# Mutating a nanobody against a Desulfuromonas C_GCAxxG_C_C family protein

The target is a C_GCAxxG_C_C family protein from Desulfuromonas sp.

Target sequence: MKLFARWKRKKILADPGVDVAERAARLYDAGYNCAQAVLQANCPEVSDGLVEMADVFGGGIDDSKCLCGAVTGGTMALSLRGKKKKASMLVERFRQEYRTTCCKGLTARFEWNSKEHITNCRDMTARTAEMVAELLRE

Starting nanobody, numbered sequentially along the chain: QVQLVESGGGLVQAEGSLRLSCLVSGDISSIVFIGWYRQAPGKQREFVARINSIDRTFYADSVRGRFTISKDNSKKTLYLQMGSLQPEDTAVYYCRLLERASYWGQGTQVTVSS

This is the structural model for those sequences.
Amino acid sequence: MKLFARWKRKKILADPGVDVAERAARLYDAGYNCAQAVLQANCPEVSDGLVEMADVFGGGIDDSKCLCGAVTGGTMALSLRGKKKKASMLVERFRQEYRTTCCKGLTARFEWNSKEHITNCRDMTARTAEMVAELLRE
Amino acid sequence: QVQLVESGGGLVQAEGSLRLSCLVSGDISSIVFIGWYRQAPGKQREFVARINSIDRTFYADSVRGRFTISKDNSKKTLYLQMGSLQPEDTAVYYCRLLERASYWGQGTQVTVSS
């Protein structure tokens, strides 16, 4: 799976005609978790080592359902782009749209790893990558 | 081959209402979401509202409580009911479908006079 994801990753990141939300959704579909997808979509030149480090944030920090991995991946992207001070703005915009940053609250209605759960996270991953790009442009 | 055509824009007085429509045509298999974005002059395009593939709705904080997104699957149409309109809502409104690719409509102008 990770070997195929690396192949698809290179192809996805090289396509100049897609927006950041589309990149994040495609990366998520390729097997990256939400943190890795948001990070790479906004920072396409990020090192493999940092992408591997972001793996721990999947499932709300190693499936603990704590902090949404899309948010943590987004804060990493903001920091790498020299916009660390915007991390709290990302958290606030996420809360305004989703009411919580906690995976437990975001996914409470879904069985863990169900089709519905994965589909909901795919949506959040794409939209959060877009929020990061919006903040980077402001 | 997905096409999105917006309609229903126009000029409206502050505190007024307007309903936008987006007709979806083409073969749609697996969506991430479908929704509305807007772009005011001199500003970047911003998210307004969306429905994901499990029918959950999401709103930008600036429109929550005033706008309602809905769809009619039989008519393949997405709607945005906009109420309590303010001059700050003046923008070109775009329908967007995110699937394997991102599809955008041509936009429809909404102008709210003070």

All structures and binding outcomes here come from computation, and none has been measured.

1. The first candidate has serine in place of Asn52 and proline in place of Phe58 in the binder's CDR2, with tryptophan in place of Arg96 and phenylalanine in place of Leu98 in CDR3. It is predicted to bind far worse than the starting design. Originally, Asn52 hydrogen-bonds to target Asp123, Phe58 rests against target Glu97 and Tyr98, Arg96 forms salt bridges with target Asp19 and Glu130, and Leu98 lies against target Ala21 and Glu22. The candidate has no reliable placement on the target, and the damage cannot be assigned to any one mutation.

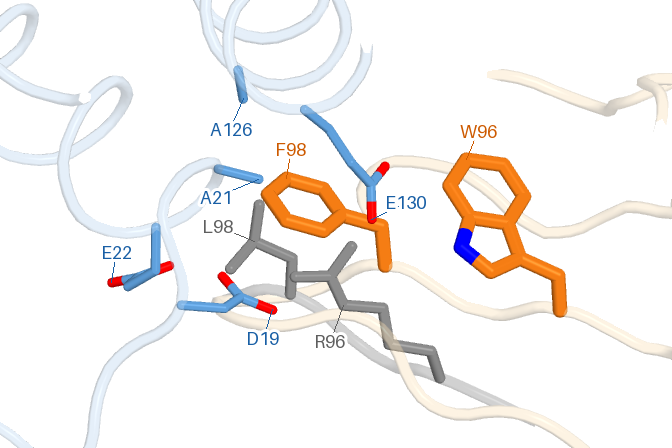
Phenylalanine in place of Leu98 and tryptophan in place of Arg96, with old side chains gray, new ones orange and target residues, including Asp19, Glu22 and Glu130, blue. The close-ups each come from a single predicted structure, whose polar contacts are dashed; the text counts only contacts that most of the models share.

2. Asparagine in place of Arg50, alone in CDR2, comes out far behind in the prediction. The arginine makes salt bridges with target Glu97 and Asp123, hydrogen-bonds to target Tyr98, and lies against target Arg127 despite their shared charge. Asparagine is short and neutral, so it probably cannot span this network, which would explain why no convincing complex emerges.

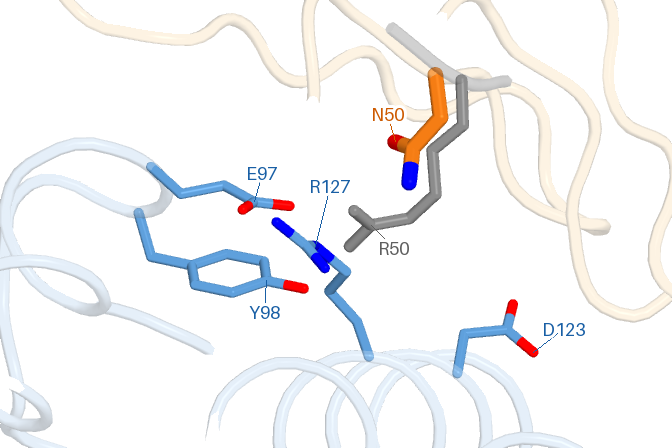
Asparagine in place of Arg50, beside target Glu97, Tyr98, Asp123 and Arg127.

3. Methionine in place of Arg50, isoleucine in place of Asn52 and methionine in place of Arg56, all in CDR2, join tyrosine in place of Ser102 in CDR3. The result is far inferior by the score, and its position is uncertain. Removing Arg56 should ease repulsion from target Arg109, but the candidate also gives up the charge of Arg50, the amide of Asn52, and the serine that hydrogen-bonds to target Asp19.

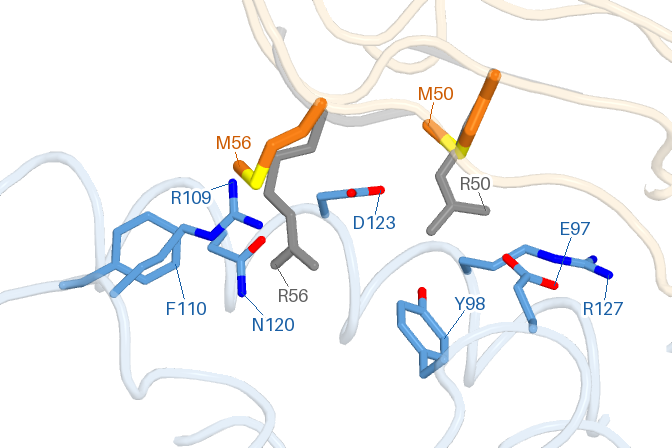
Methionines in place of Arg50 and Arg56, overlaid on the earlier pose near target Glu97, Arg109 and Asp123.

4. With valine in place of both Asn52 and Arg96, predicted binding is much worse. Valine can supply neither the hydrogen bond to target Asp123 nor the salt bridges to target Asp19 and Glu130. Either loss could matter, and there is no dependable structure to inspect.

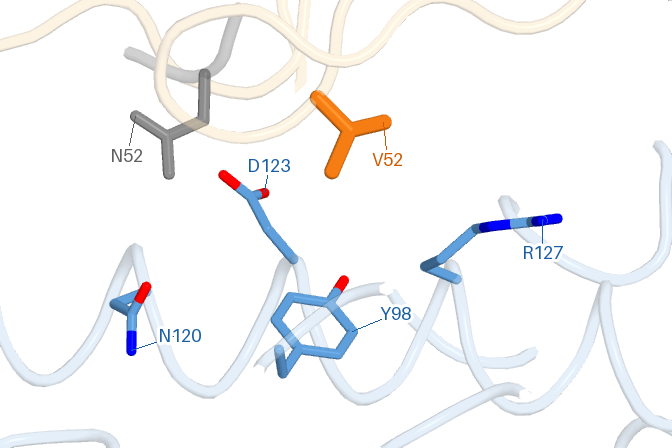
Valine in place of Asn52, near target Asn120 and Asp123.

5. This candidate carries phenylalanine in place of Ile54 in CDR2 and histidine in place of Arg96. It falls far behind in the prediction, without a settled binding mode. Ile54 nestles among target Phe110, Glu116, Thr119 and Asn120, where a rigid ring may fit poorly. Histidine, shorter than arginine and mostly neutral, is also unlikely to preserve the salt bridges.

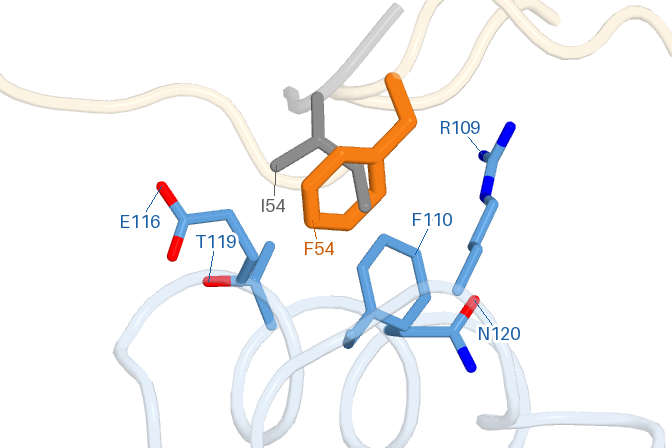
Phenylalanine in place of Ile54, among target Phe110, Glu116, Thr119 and Asn120.

6. CDR1 takes tryptophan in place of Ser30 and tyrosine in place of Phe33, while CDR3 takes phenylalanine in place of Ala101 and histidine in place of Ser102. By the score, the combination is far inferior. Ser30, Phe33 and Ala101 only graze the target, whereas Ser102 hydrogen-bonds to target Asp19 and, through its backbone, to target Glu22. Every replacement is larger, so crowding is plausible, though the complex is too uncertain to show it.

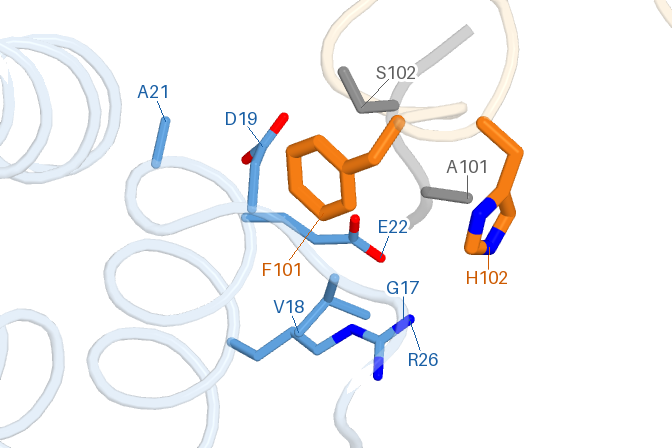
Phenylalanine in place of Ala101 and histidine in place of Ser102, overlaid on the earlier pose near target Asp19, Glu22 and Arg26.

7. Glutamate in place of Arg50 and threonine in place of Arg56 give a candidate predicted to bind far worse. No trustworthy arrangement is found. In the original one, glutamate would bring a negative charge close to target Glu97 and Asp123, probably outweighing any relief from removing a positive charge near target Arg109.

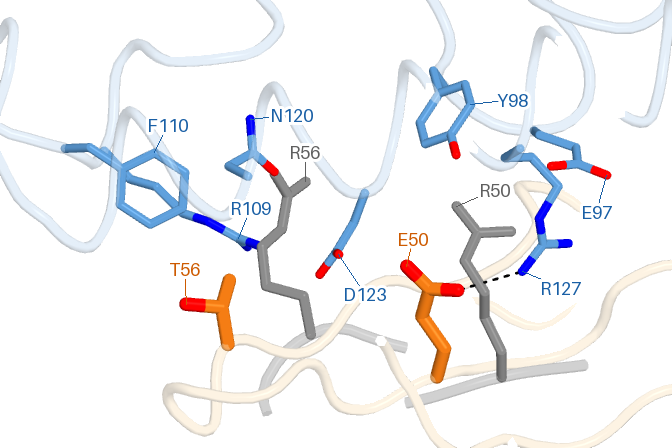
Glutamate in place of Arg50 and threonine in place of Arg56, with target Glu97, Arg109 and Asp123.

8. Here the binder has proline in place of Phe33, histidine in place of Tyr59 in CDR2, and phenylalanine in place of Leu98 and asparagine in place of Arg100 in CDR3. The prediction puts it far behind and leaves its contacts unresolved. Beforehand, Tyr59 only brushes target Glu97, and Arg100 uses its backbone to bond to target Arg26. Proline could distort CDR1, or the ring at 98 could sit badly against target Ala21 and Glu22, but neither idea is tested separately.

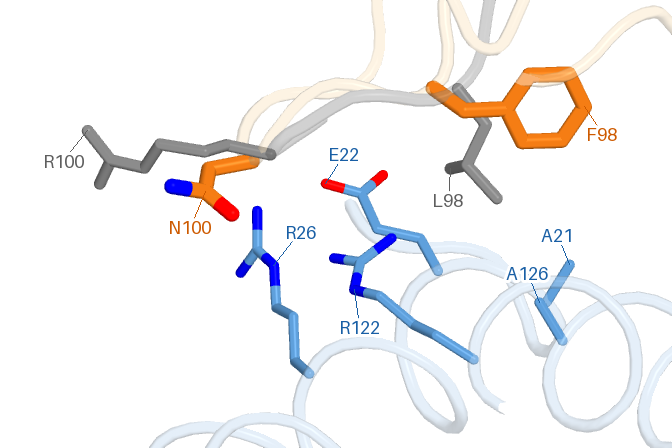
Phenylalanine in place of Leu98 and asparagine in place of Arg100, near target Ala21, Glu22 and Arg26.

9. Histidine in place of Phe33 comes with tryptophan in place of both Ile54 and Arg56, and tyrosine in place of Ser102. This candidate is far inferior by the score and cannot be placed with confidence. The tryptophans may overfill the surface around target Arg109 and Phe110, and the serine's hydrogen bond to target Asp19 is sacrificed too.

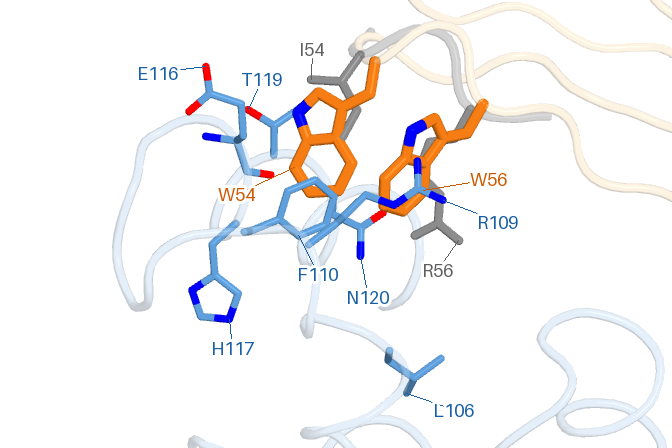
Tryptophans in place of Ile54 and Arg56, overlaid on the earlier pose near target Arg109, Phe110 and Glu116.

10. Leucine in place of Arg56, on its own, is predicted to bind better. The arginine lies against target Arg109, bringing like charges together. Leucine keeps that contact without the charge and also packs against target Phe110, so less repulsion and more hydrophobic contact probably explain the gain, although binder Phe58 loses its contact with target Glu97. This candidate becomes the running best, and Leu56 is carried forward.

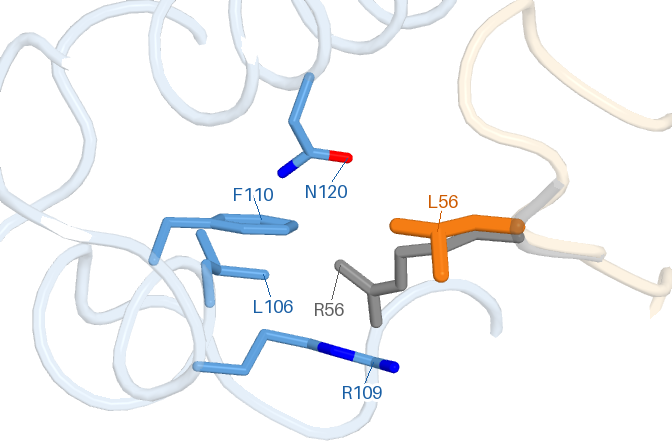
Leucine in place of Arg56, beside target Leu106, Arg109 and Phe110.

11. Tyrosine in place of Ile31 and glutamate in place of Val32 in CDR1 accompany lysine in place of Asn52 and glutamine in place of Leu56. Together they come out far behind the running best in the prediction. Val32 packs against target Arg122 and Asp123, whereas glutamate sets a like charge beside that aspartate. Lys52 loses the bond to target Asp123 and merely skims target Asn120, and neither Tyr31 nor Gln56 holds a lasting contact. The binder shifts and picks up contacts elsewhere, including Phe33 against target Arg127, but its Arg50 loses the salt bridge to target Asp123.

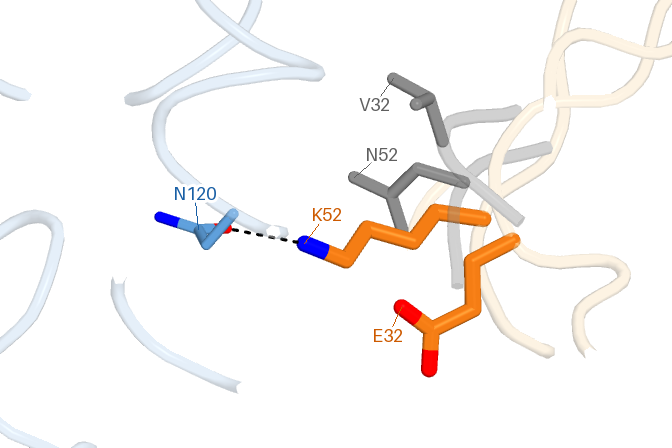
Glutamate in place of Val32 and lysine in place of Asn52, with target Asn120 and the old binder overlaid on the new pose.

12. The next candidate combines threonine in place of Asn52, alanine in place of Leu56, arginine in place of Phe58 and lysine in place of Arg96. It is predicted to bind far worse, with no well-defined complex. Lysine retains the charge that pairs with target Asp19 and Glu130, but that is not enough in this company. The other mutations put the bond to target Asp123 and the packing against target Tyr98, Arg109 and Phe110 at risk, so lysine itself cannot be judged.

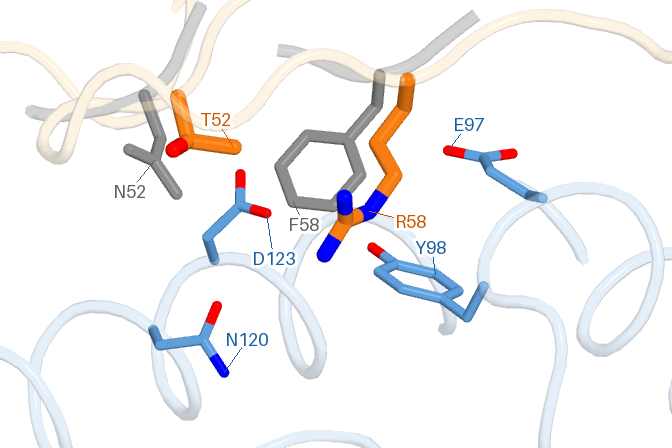
Arginine in place of Phe58 and threonine in place of Asn52, near target Glu97, Tyr98 and Asp123.

13. The binder now receives asparagine in place of Ser30, leucine in place of Ile54, serine in place of Arg100 and arginine in place of Ala101. It is superior by the score, and all four mutations enter the running best. Asn30 grazes target Asp29 as well as Arg122, Leu54 meets the same target residues as isoleucine, and Ser100 keeps the backbone bond to target Arg26. Arg101 even brings a like charge near that arginine. These contacts do not explain the gain.

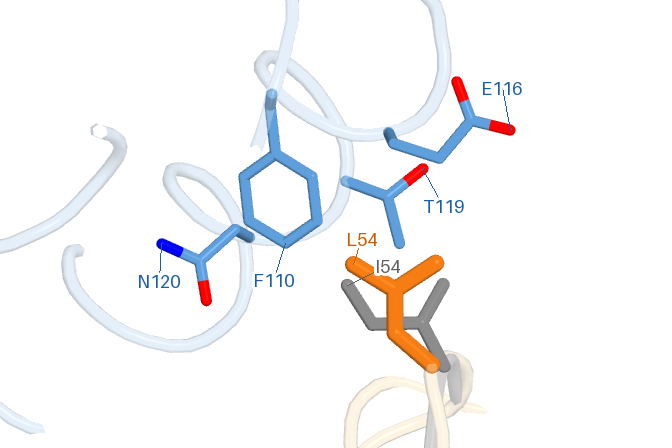
Leucine in place of Ile54, among target Phe110, Glu116, Thr119 and Asn120.

14. Restoring alanine in place of Arg101 leaves the prediction about level. The like charge near target Arg26 disappears, leaving only light contact with target Glu22 and Arg26. Arg101 therefore seems neither a real burden nor the source of the previous gain, and it stays in the running best.

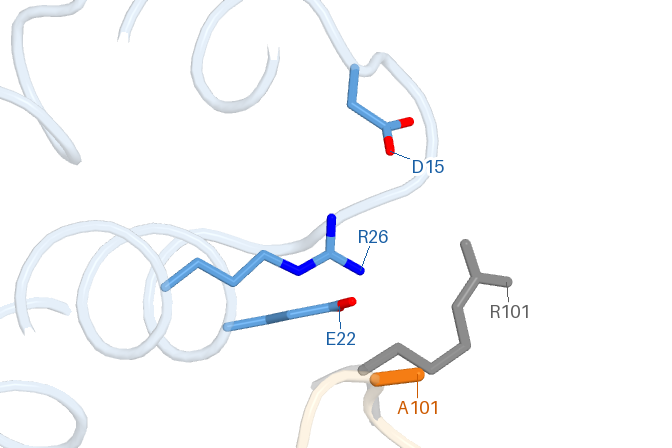
Alanine in place of Arg101, with target Asp15, Glu22 and Arg26.

15. With histidine in place of Val32 as its sole mutation, the candidate is far inferior by the score. Valine's packing against target Arg122 and Asp123 is gone, histidine finds no stable partner, and binder Asn52 loses its hydrogen bond to target Asp123. As with glutamate earlier, the likely reading is that this spot suits a compact nonpolar side chain.

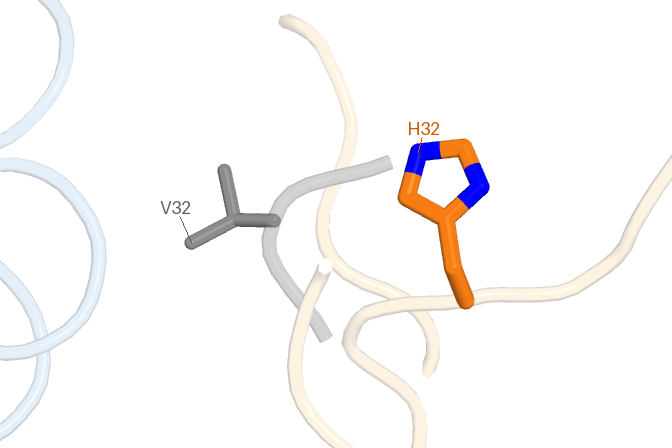
Histidine in place of Val32, with the old binder overlaid on the new pose.

16. Glutamine in place of Arg50 is paired with asparagine in place of Arg96. Predicted binding is much worse, and the binder's placement is unreliable. Both amides can form hydrogen bonds, but neither can replace the salt bridges to target Glu97 and Asp123 or to target Asp19 and Glu130. Polarity alone appears insufficient, at least at position 50.

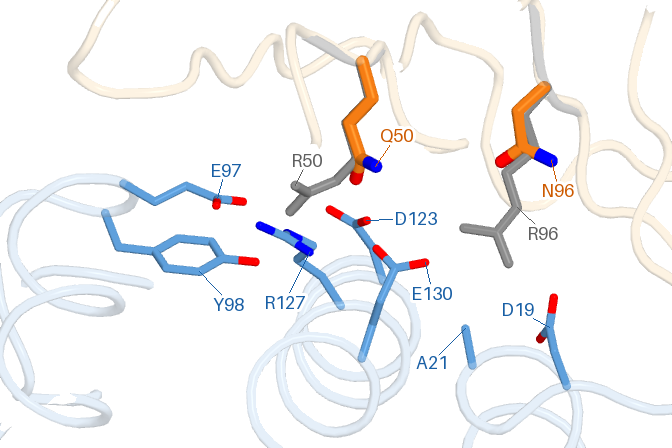
Glutamine in place of Arg50 and asparagine in place of Arg96, overlaid on the earlier pose near target Asp19, Glu97, Asp123 and Glu130.

17. Tyrosine in place of Phe58, with alanine in place of Glu99 in CDR3, comes out ahead in the prediction, and both are kept. Tyrosine preserves the ring's contact with target Tyr98 and adds a hydrogen bond to target Asn120. Binder Asn52 also gains a bond to that asparagine, while Ser102 loses its packing against target Glu22. The new bonds are a plausible cause, but Ala99 may contribute, even though neither residue at that position steadily touches the target.

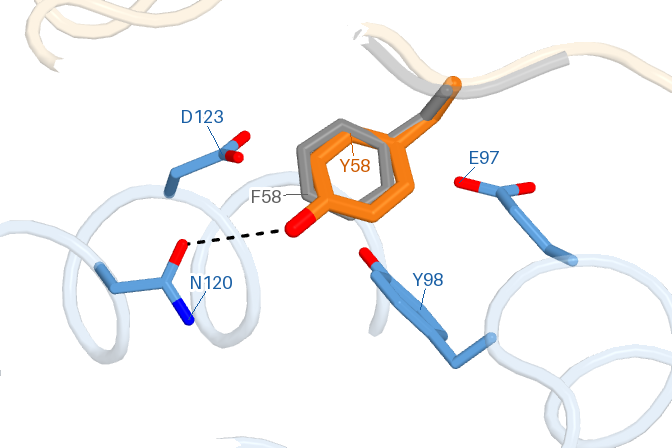
Tyrosine in place of Phe58, near target Tyr98, Asn120 and Asp123.

Candidate 17 is the best overall and is predicted to bind far better than the start, with a confidently modelled interface. Its mutations leave the binder with Asn30, Leu54, Leu56, Tyr58, Ala99, Ser100 and Arg101.

Final sequence: QVQLVESGGGLVQAEGSLRLSCLVSGDISNIVFIGWYRQAPGKQREFVARINSLDLTYYADSVRGRFTISKDNSKKTLYLQMGSLQPEDTAVYYCRLLASRSYWGQGTQVTVSS

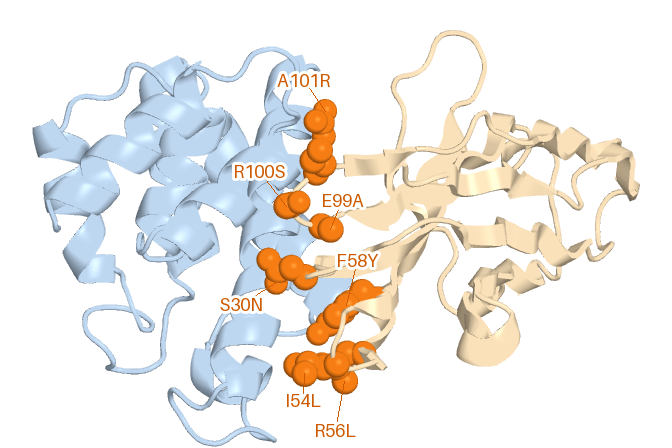
The final complex, with the target pale blue, the binder pale orange and side chains that differ from the start as orange spheres.

The predictions favor a binder that meets this target's acidic residues with arginines: Arg50 for target Glu97 and Asp123, and Arg96 for target Asp19 and Glu130. They also favor compact Val32 and hydrogen-bonding Asn52 beside target Asp123. Single mutations support Arg50 and Val32, while the case for Arg96 and Asn52 rests on contacts and combined mutations.

Near target Arg109 and Phe110, the predictions prefer leucine to arginine at binder position 56, with an aliphatic residue at 54. At 58, a tyrosine that packs against target Tyr98 and bonds to target Asn120 appears suitable. The best design also retains Leu98 and Ser102 against the target's Asp19 to Glu22 stretch, along with untested framework contacts from Tyr37, Gln44, Phe47, Asp61 and Arg64. The mutations to avoid, on these predictions, are those that neutralize or reverse the salt-bridging charges, put a larger polar residue at 32, or add several bulky rings at once.